# Shaping a minibinder for a bacterial mutase

A lone histidine, able both to stack and to form hydrogen bonds, sits on a loop at the site considered here. The target is bacterial N5-carboxyaminoimidazole ribonucleotide mutase, an enzyme of purine biosynthesis.

Target sequence: MFVSIIMGSKSDSAHADKIDQKLKNFGIKCEKHVASAHKVPEKVLDILAKNEKKNEAICYITIAGRSNALSGFVAANTAYPVIACPPFADKTDMMLNINSTLQMPSDTPALTVLDAGNAALAAARILGLTEEKLLSSNRKYIKNLKSNF

Starting minibinder, 92 residues: SDDDENKLTDEKLKEVMDDVMDFADAYFLIKQLKYDKKLYKKFKEELSKNKDKFLEEAKKNSGGNVISAFIFLQKELIKFVEKFIEEEKKKQ

Structure prediction before any mutation:
Amino acid sequence: MFVSIIMGSKSDSAHADKIDQKLKNFGIKCEKHVASAHKVPEKVLDILAKNEKKNEAICYITIAGRSNALSGFVAANTAYPVIACPPFADKTDMMLNINSTLQMPSDTPALTVLDAGNAALAAARILGLTEEKLLSSNRKYIKNLKSNF
Amino acid sequence: SDDDENKLTDEKLKEVMDDVMDFADAYFLIKQLKYDKKLYKKFKEELSKNKDKFLEEAKKNSGGNVISAFIFLQKELIKFVEKFIEEEKKKQ
Repeated sequence: MFVSIIMGSKSDSAHADKIDQKLKNFGIKCEKHVASAHKVPEKVLDILAKNEKKNEAICYITIAGRSNALSGFVAANTAYPVIACPPFADKTDMMLNINSTLQMPSDTPALTVLDAGNAALAAARILGLTEEKLLSSNRKYIKNLKSNF
Repeated sequence: SDDDENKLTDEKLKEVMDDVMDFADAYFLIKQLKYDKKLYKKFKEELSKNKDKFLEEAKKNSGGNVISAFIFLQKELIKFVEKFIEEEKKKQ
């Protein structure tokens, strides 16, 4: 199992690194790619096709600012779960990005999680459905959070 | 402070238009079912030809509000995508 992070631009690397760091705390492998759905949709499709050949459970996390085109395009071309985790500059940018994610065509199920740490946790929960050790780690994480209160 | 950030200026309208054009590109790619690079390029050219028309319509129909302009444009560009796809199907 692994998480495949696809970034629309190299400028999104810091956002992706936050997600990757959290995934490492759960022992989850992470692969990072830069591919723009608008400029080079062929590159996105190639990433998806190569991942299909790995015969592993995958969760995609897409990082694209402004209009979140990348998540819908990935969701239309894979059977694996897709989480949109866009960066944003302000509240207006955030609202427009979320609206774009929610208005994608029918049959393109992408999830949206705005917080980078929460996107990693969501991926861990999805992958933990078939990985008993990861499910146990997820339960332990929640227990530890509650013990801090 | 929300009123000031949501006020539609010419600069913000251009940013909104660029964002919604990116959304329309994604919507087209998804609806295409099978990726066709030549058709995608043609779509982007046709969308670009209509940019100024959409900008004028958004100015008239947004009540000076950035979010309203975005919602209006998104709805109009979905219609544009659907019409483009329908017309291309008739040629096949």

Every structure and effect on binding below is a prediction model's presumably sensible guess, and none is measured. The starting design has no reliable placement on the target. Each round mutates the best design so far.

## The binder's first helix and its surroundings

What does F23D do in the first helix? The binder's Phe23 has no defined partners yet. The variant ranks lower and is dropped. It also lacks a dependable pose, so no contacts explain the loss.

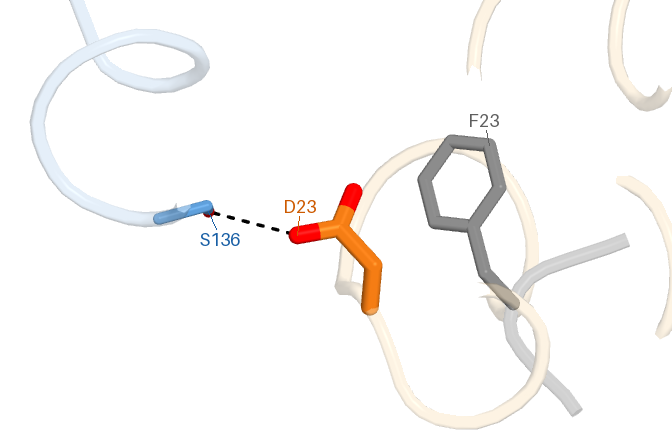
F23D near target Ser136, with the old side chain gray, the new one orange and the target residue blue. These views use one predicted model apiece and draw its polar contacts as dashes; the text counts only contacts that most of the models share.

How does a neutral amide fare, in F23N? Replacing the same unplaced phenylalanine is predicted to impair binding, so Phe23 stays. The pose remains uncertain, but the two results suggest that small polar groups suit this position poorly.

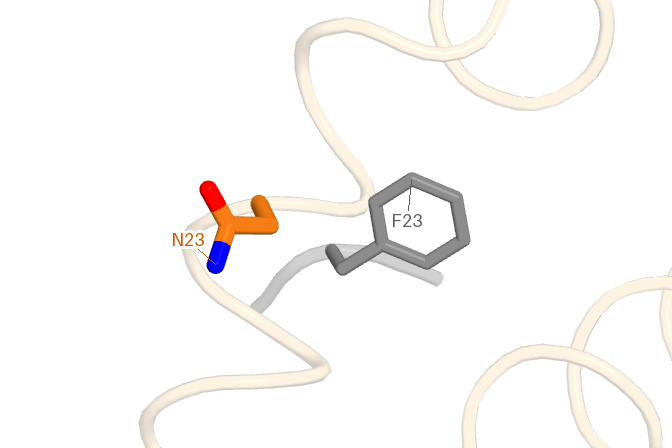
F23N, with no target residue close enough to draw.

What about two arginines, F23R+I30R? Neither original first-helix residue has contacts that can be trusted. Computed binding goes down, and the pair is discarded. Trading hydrophobic surface for charge may be the cost, though neither mutation can be singled out.

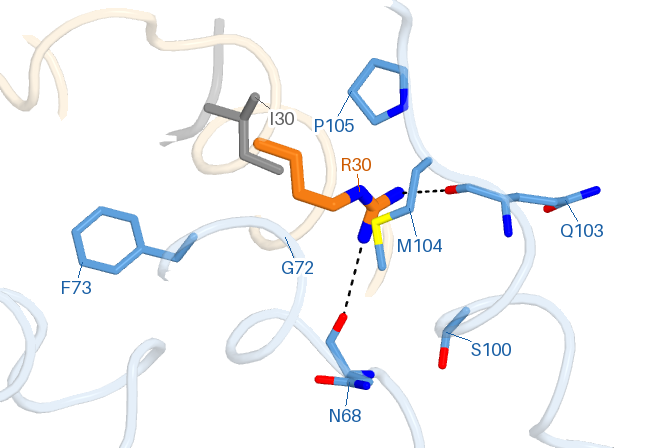
I30R among target residues including Gly72, Phe73, Met104 and Pro105.

What happens with D22L+Q74M? The binder's Asp22, in the first helix, and Gln74, in the third, have no established partners. This variant is inferior by the score and is set aside. With no settled pose, the cause stays unknown.

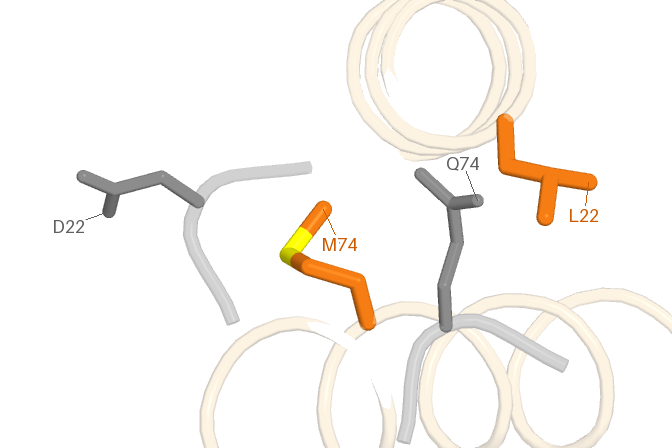
D22L+Q74M, with no target residue within drawing range.

What does a larger ring do, in F23W? The starting point is still Phe23, without assignable contacts. The variant ranks higher and becomes the best design so far. A credible pose appears, with Trp23 nestled against target Ser67, Ala69, Ser100, Gln103 and Met104 and hydrogen-bonded to the Ser100 backbone. Tryptophan probably suits this spot because it combines a broad aromatic face with an NH donor, as none of the other residues tried here does.

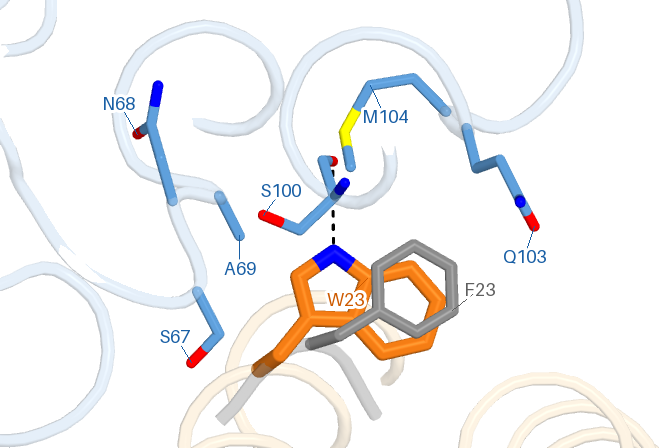
F23W amid target Ser67, Asn68, Ala69, Ser100, Gln103 and Met104.

## The target surface from His38 to Leu96

How does D22E+W23D compare? The binder's Asp22 rests against target His38 and hydrogen-bonds to it, while Trp23 holds the contacts just described. Computed binding goes down sharply, and both mutations are rejected. The defined pose disappears. Losing the tryptophan is the likelier cause, given the earlier result for aspartate there, but the glutamate is not tested alone.

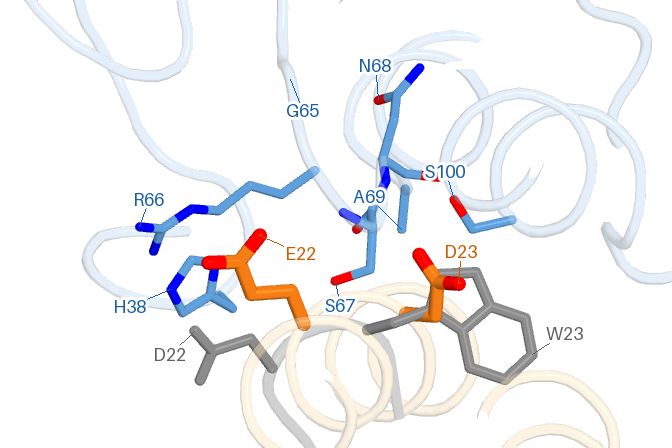
D22E+W23D near target His38, Arg66, Ser67 and Ser100.

What follows from V20F+F70H? The binder's Val20, in the first helix, only grazes target Ser67, while Phe70, in the third, lies against Ser67 and Leu96. The variant is predicted to bind more weakly and is not kept. Its placement becomes uncertain, perhaps through crowding at position 20 or a poorer fit at 70.

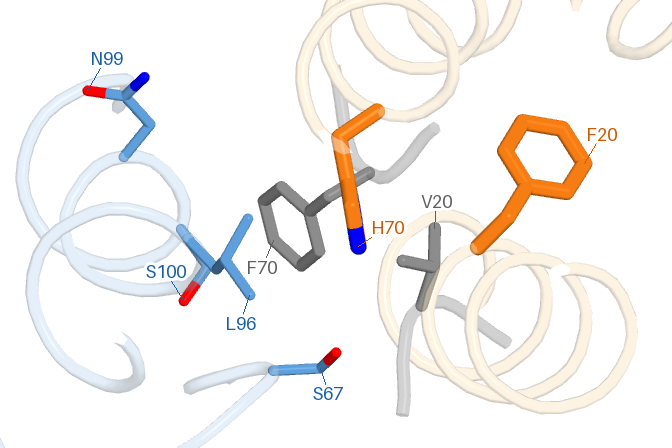
V20F+F70H beside target Ser67, Leu96, Asn99 and Ser100.

And F70Q on its own? It removes the same ring from target Ser67 and Leu96. The design ranks far lower, so Phe70 stays. No reliable pose survives, suggesting that this version of the binder depends on the phenylalanine's packing.

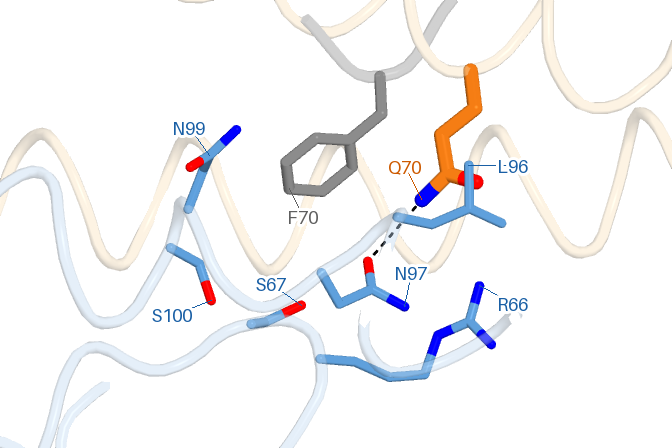
F70Q with target Ser67, Leu96, Asn99 and Ser100 nearby.

What is the effect of A26V+I71L? The binder's Ala26, in the first helix, just brushes target Ala37, His38 and Ala69, and Ile71, in the third, has no lasting contact. The pair is predicted to improve binding and is carried forward. Val26 now presses against those residues and target Phe73, while Leu71 reaches target Asn99. The binder's Asp25 gains packing and a hydrogen bond with His38, although Asp19 loses a backbone hydrogen bond with target Ser67. Better filling of gaps is a plausible reason, with the credit undivided between the mutations.

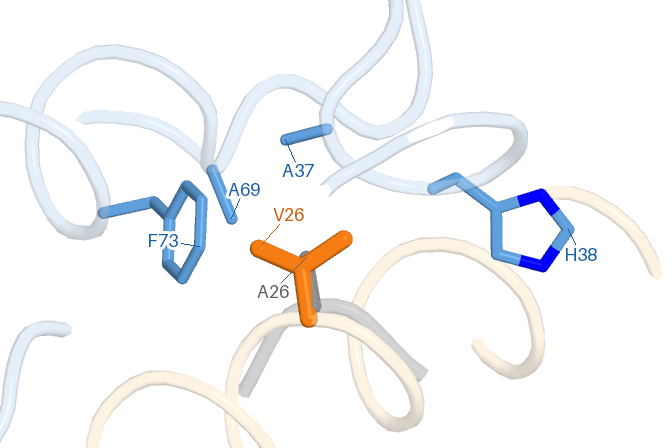
A26V facing target Ala37, His38, Ala69 and Phe73.

## Around target Arg66, Asn99 and Pro105

What comes of removing two first-helix charges with D19G+D25N? The binder's Asp19 forms a salt bridge with target Arg66, and Asp25 holds target His38. Computed binding hardly changes, and the aspartates stay. Gly19 skims target Ser67 and Asn25 has no steady partner, but the binder's Asp2 gains a salt bridge with target Lys91. That may compensate, or the lost contacts may matter little.

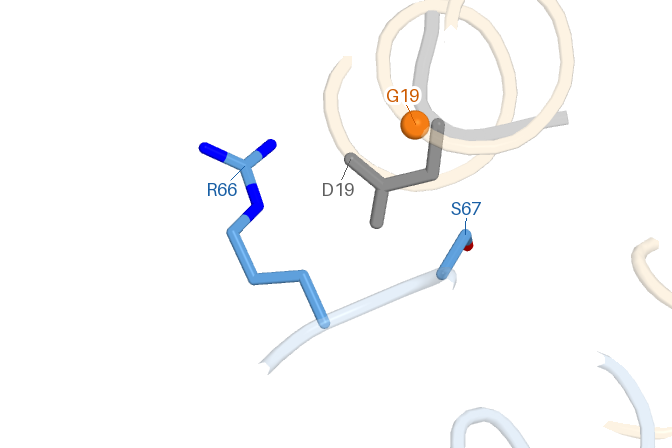
D19G next to target Arg66 and Ser67.

Where does E5K+Q74L land? The binder's Glu5, on a loop, hydrogen-bonds to target Thr92 but sits near the similarly charged Asp90. Its Gln74 lies against target Asn99 and Gln103, hydrogen-bonding to Gln103 and the Asn99 backbone. The variant is far inferior by the score and is dropped. It has no dependable pose. Leucine cannot make glutamine's side-chain hydrogen bonds, which may explain the fall, although the lysine could contribute.

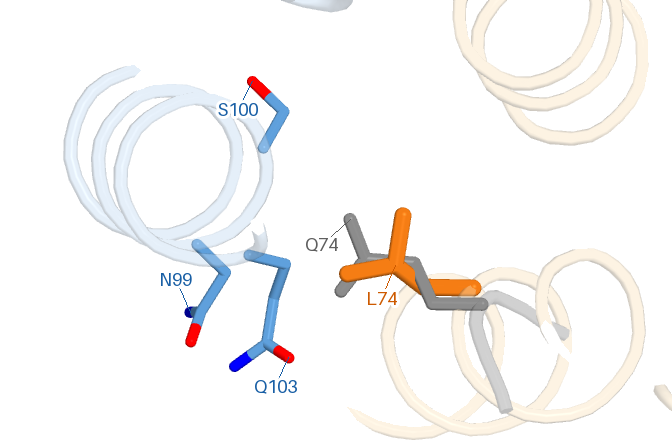
Q74L opposite target Asn99, Ser100 and Gln103.

Does Y27I change anything? The binder's Tyr27, in the first helix, leans on target Met104 and Pro105. The variant ranks about level, and tyrosine is retained. Ile27 touches the same residues, so this patch seems to accept nonpolar surface with or without a ring.

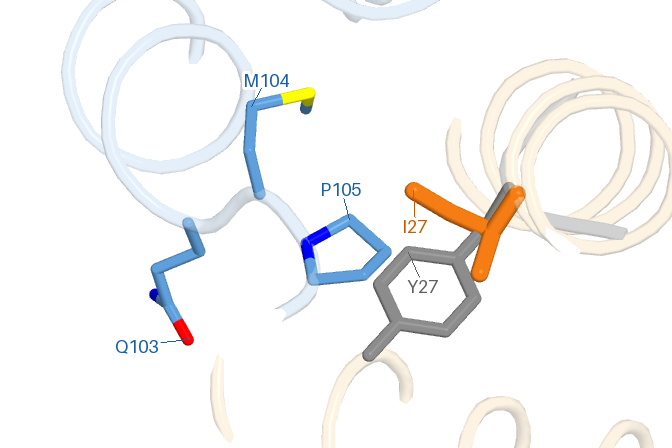
Y27I alongside target Gln103, Met104 and Pro105.

## Polar groups near target His38 and Ser100

What does neutralizing one acid do, in D22N? The binder's Asp22 still packs and hydrogen-bonds with target His38. Predicted binding is essentially unchanged, and the mutation is not adopted. Asn22 preserves both interactions, suggesting that the negative charge itself adds little.

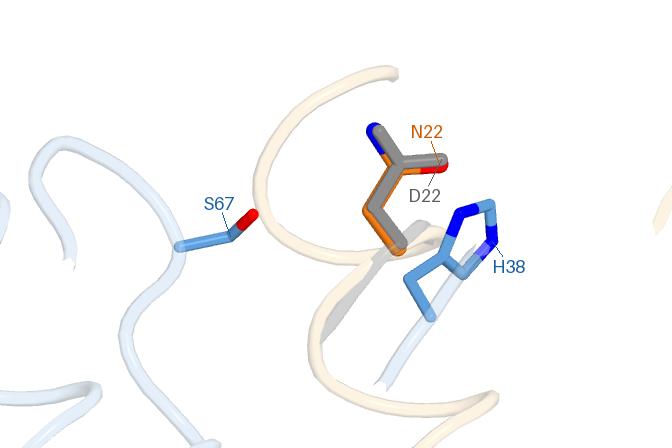
D22N close to target His38 and Ser67.

How does E45K+F70Q fare? The binder's Glu45, in the second helix, has no persistent target contact, and Phe70 now rests only on target Leu96. The variant is predicted to bind more tightly and becomes the best design so far. Lys45 finds no steady partner, while Gln70 keeps the Leu96 contact and hydrogen-bonds to target Ser100. The binder's Val16 also reaches Leu96, and Trp23 adds target Asn68.

F70Q alone ranks far lower in the earlier background. Val26 and Leu71 may now steady the pose enough for glutamine to use its amide, but an indirect effect of Lys45 cannot be excluded.

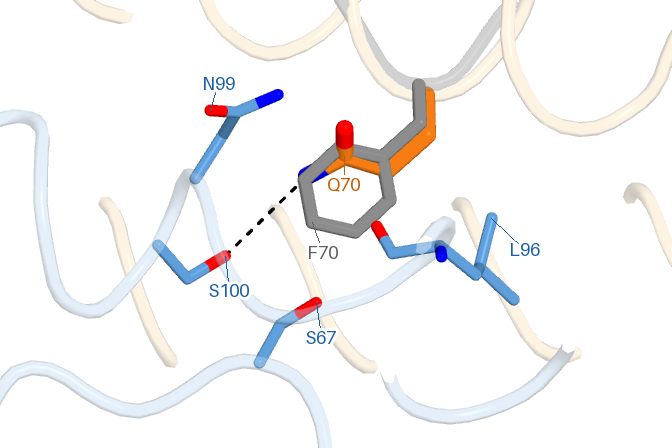
F70Q among target Ser67, Leu96, Asn99 and Ser100.

What about N6A+Y40H? The binder's loop residue Asn6 lightly touches target Thr92. Its Tyr40, in the second helix, sits against target Pro41 and hydrogen-bonds to the His38 backbone. Computed binding goes down, and neither mutation is kept. Ala6 has no stable contact, and His40 retains the packing but loses the hydrogen bond. Histidine is probably too short to replace the tyrosine hydroxyl, though either mutation may carry the cost.

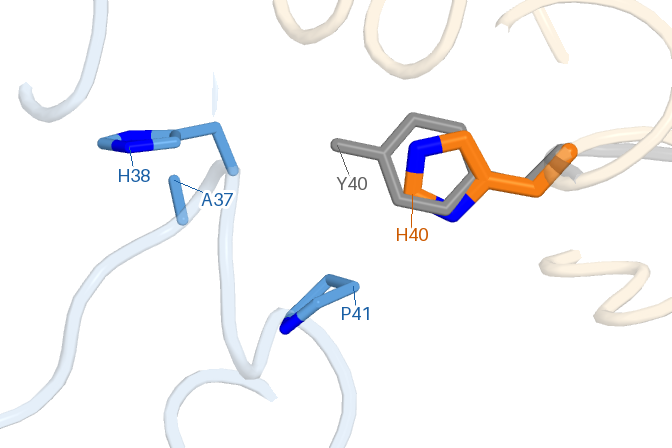
Y40H by target Ala37, His38 and Pro41.

What results from D22E+Q32Y? The binder's Asp22 touches and hydrogen-bonds to target His38, while Gln32, further along the first helix, has no regular partner. This pair ranks higher and is kept. Glu22 stays against His38 without the hydrogen bond, and Tyr32 makes no steady contact, so local contacts do not explain the gain.

Elsewhere, the binder's Asn6 gains a hydrogen bond to target Thr92, and Gln70 bonds to target Asn99 and the Leu96 backbone. The binder gives up the Glu5 bond to Thr92, along with the packing of Val16 on Leu96 and Trp23 on Asn68. A small shift of the whole binder may be responsible.

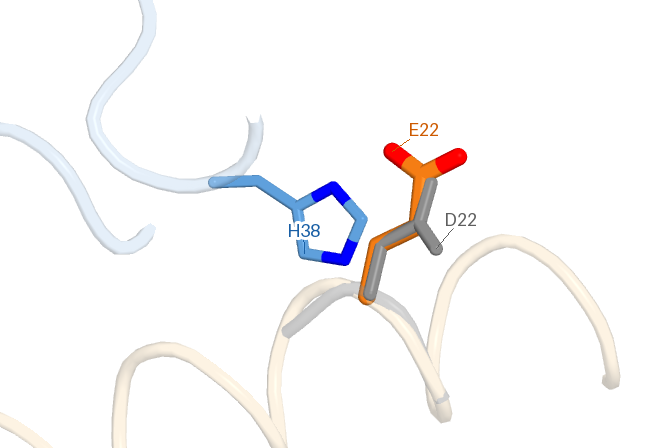
D22E beside target His38.

## The whole interface

The best design overall carries D22E+F23W+A26V+Q32Y+E45K+F70Q+I71L. It ranks far higher than the start and has a confidently predicted interface.

Final sequence: SDDDENKLTDEKLKEVMDDVMEWADVYFLIKYLKYDKKLYKKFKKELSKNKDKFLEEAKKNSGGNVISAQLFLQKELIKFVEKFIEEEKKKQ

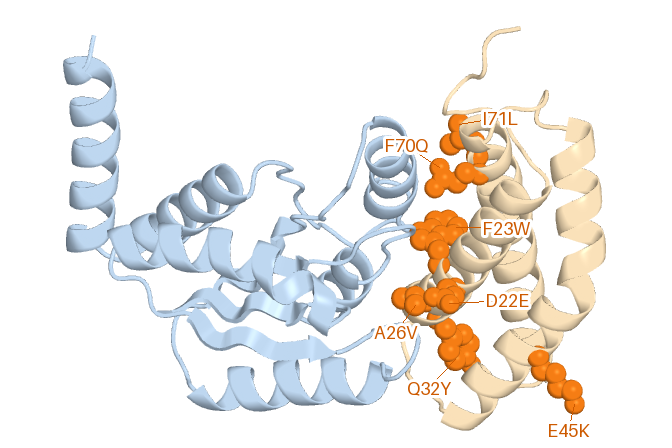
The final complex, with the target pale blue, the binder pale orange and side chains that differ from the start as orange spheres.

What does this target want from a binder? The predictions most clearly favor tryptophan at binder position 23, between the target's Ser67 and Met104 loops and bonded to the Ser100 backbone. Around it they favor nonpolar packing: valine at 26, adopted together with leucine at 71, and tyrosine or isoleucine at 27. The binder's Leu29 and Ile30 extend this surface over target Phe73.

The favored polar contacts often reach the target's backbone, from binder Tyr40 to His38, Gln74 to Asn99 and Gln70 to Leu96, although glutamine at 70 depends on the surrounding sequence. Position 22 accommodates aspartate, asparagine or, alongside Tyr32, glutamate against target His38.

The predictions argue against small polar residues at binder position 23. Less certainly, because the evidence comes from paired mutations, they also disfavor arginine at 23 and 30, histidine at 40 or 70, a bulky ring at 20 and nonpolar replacements for Gln74.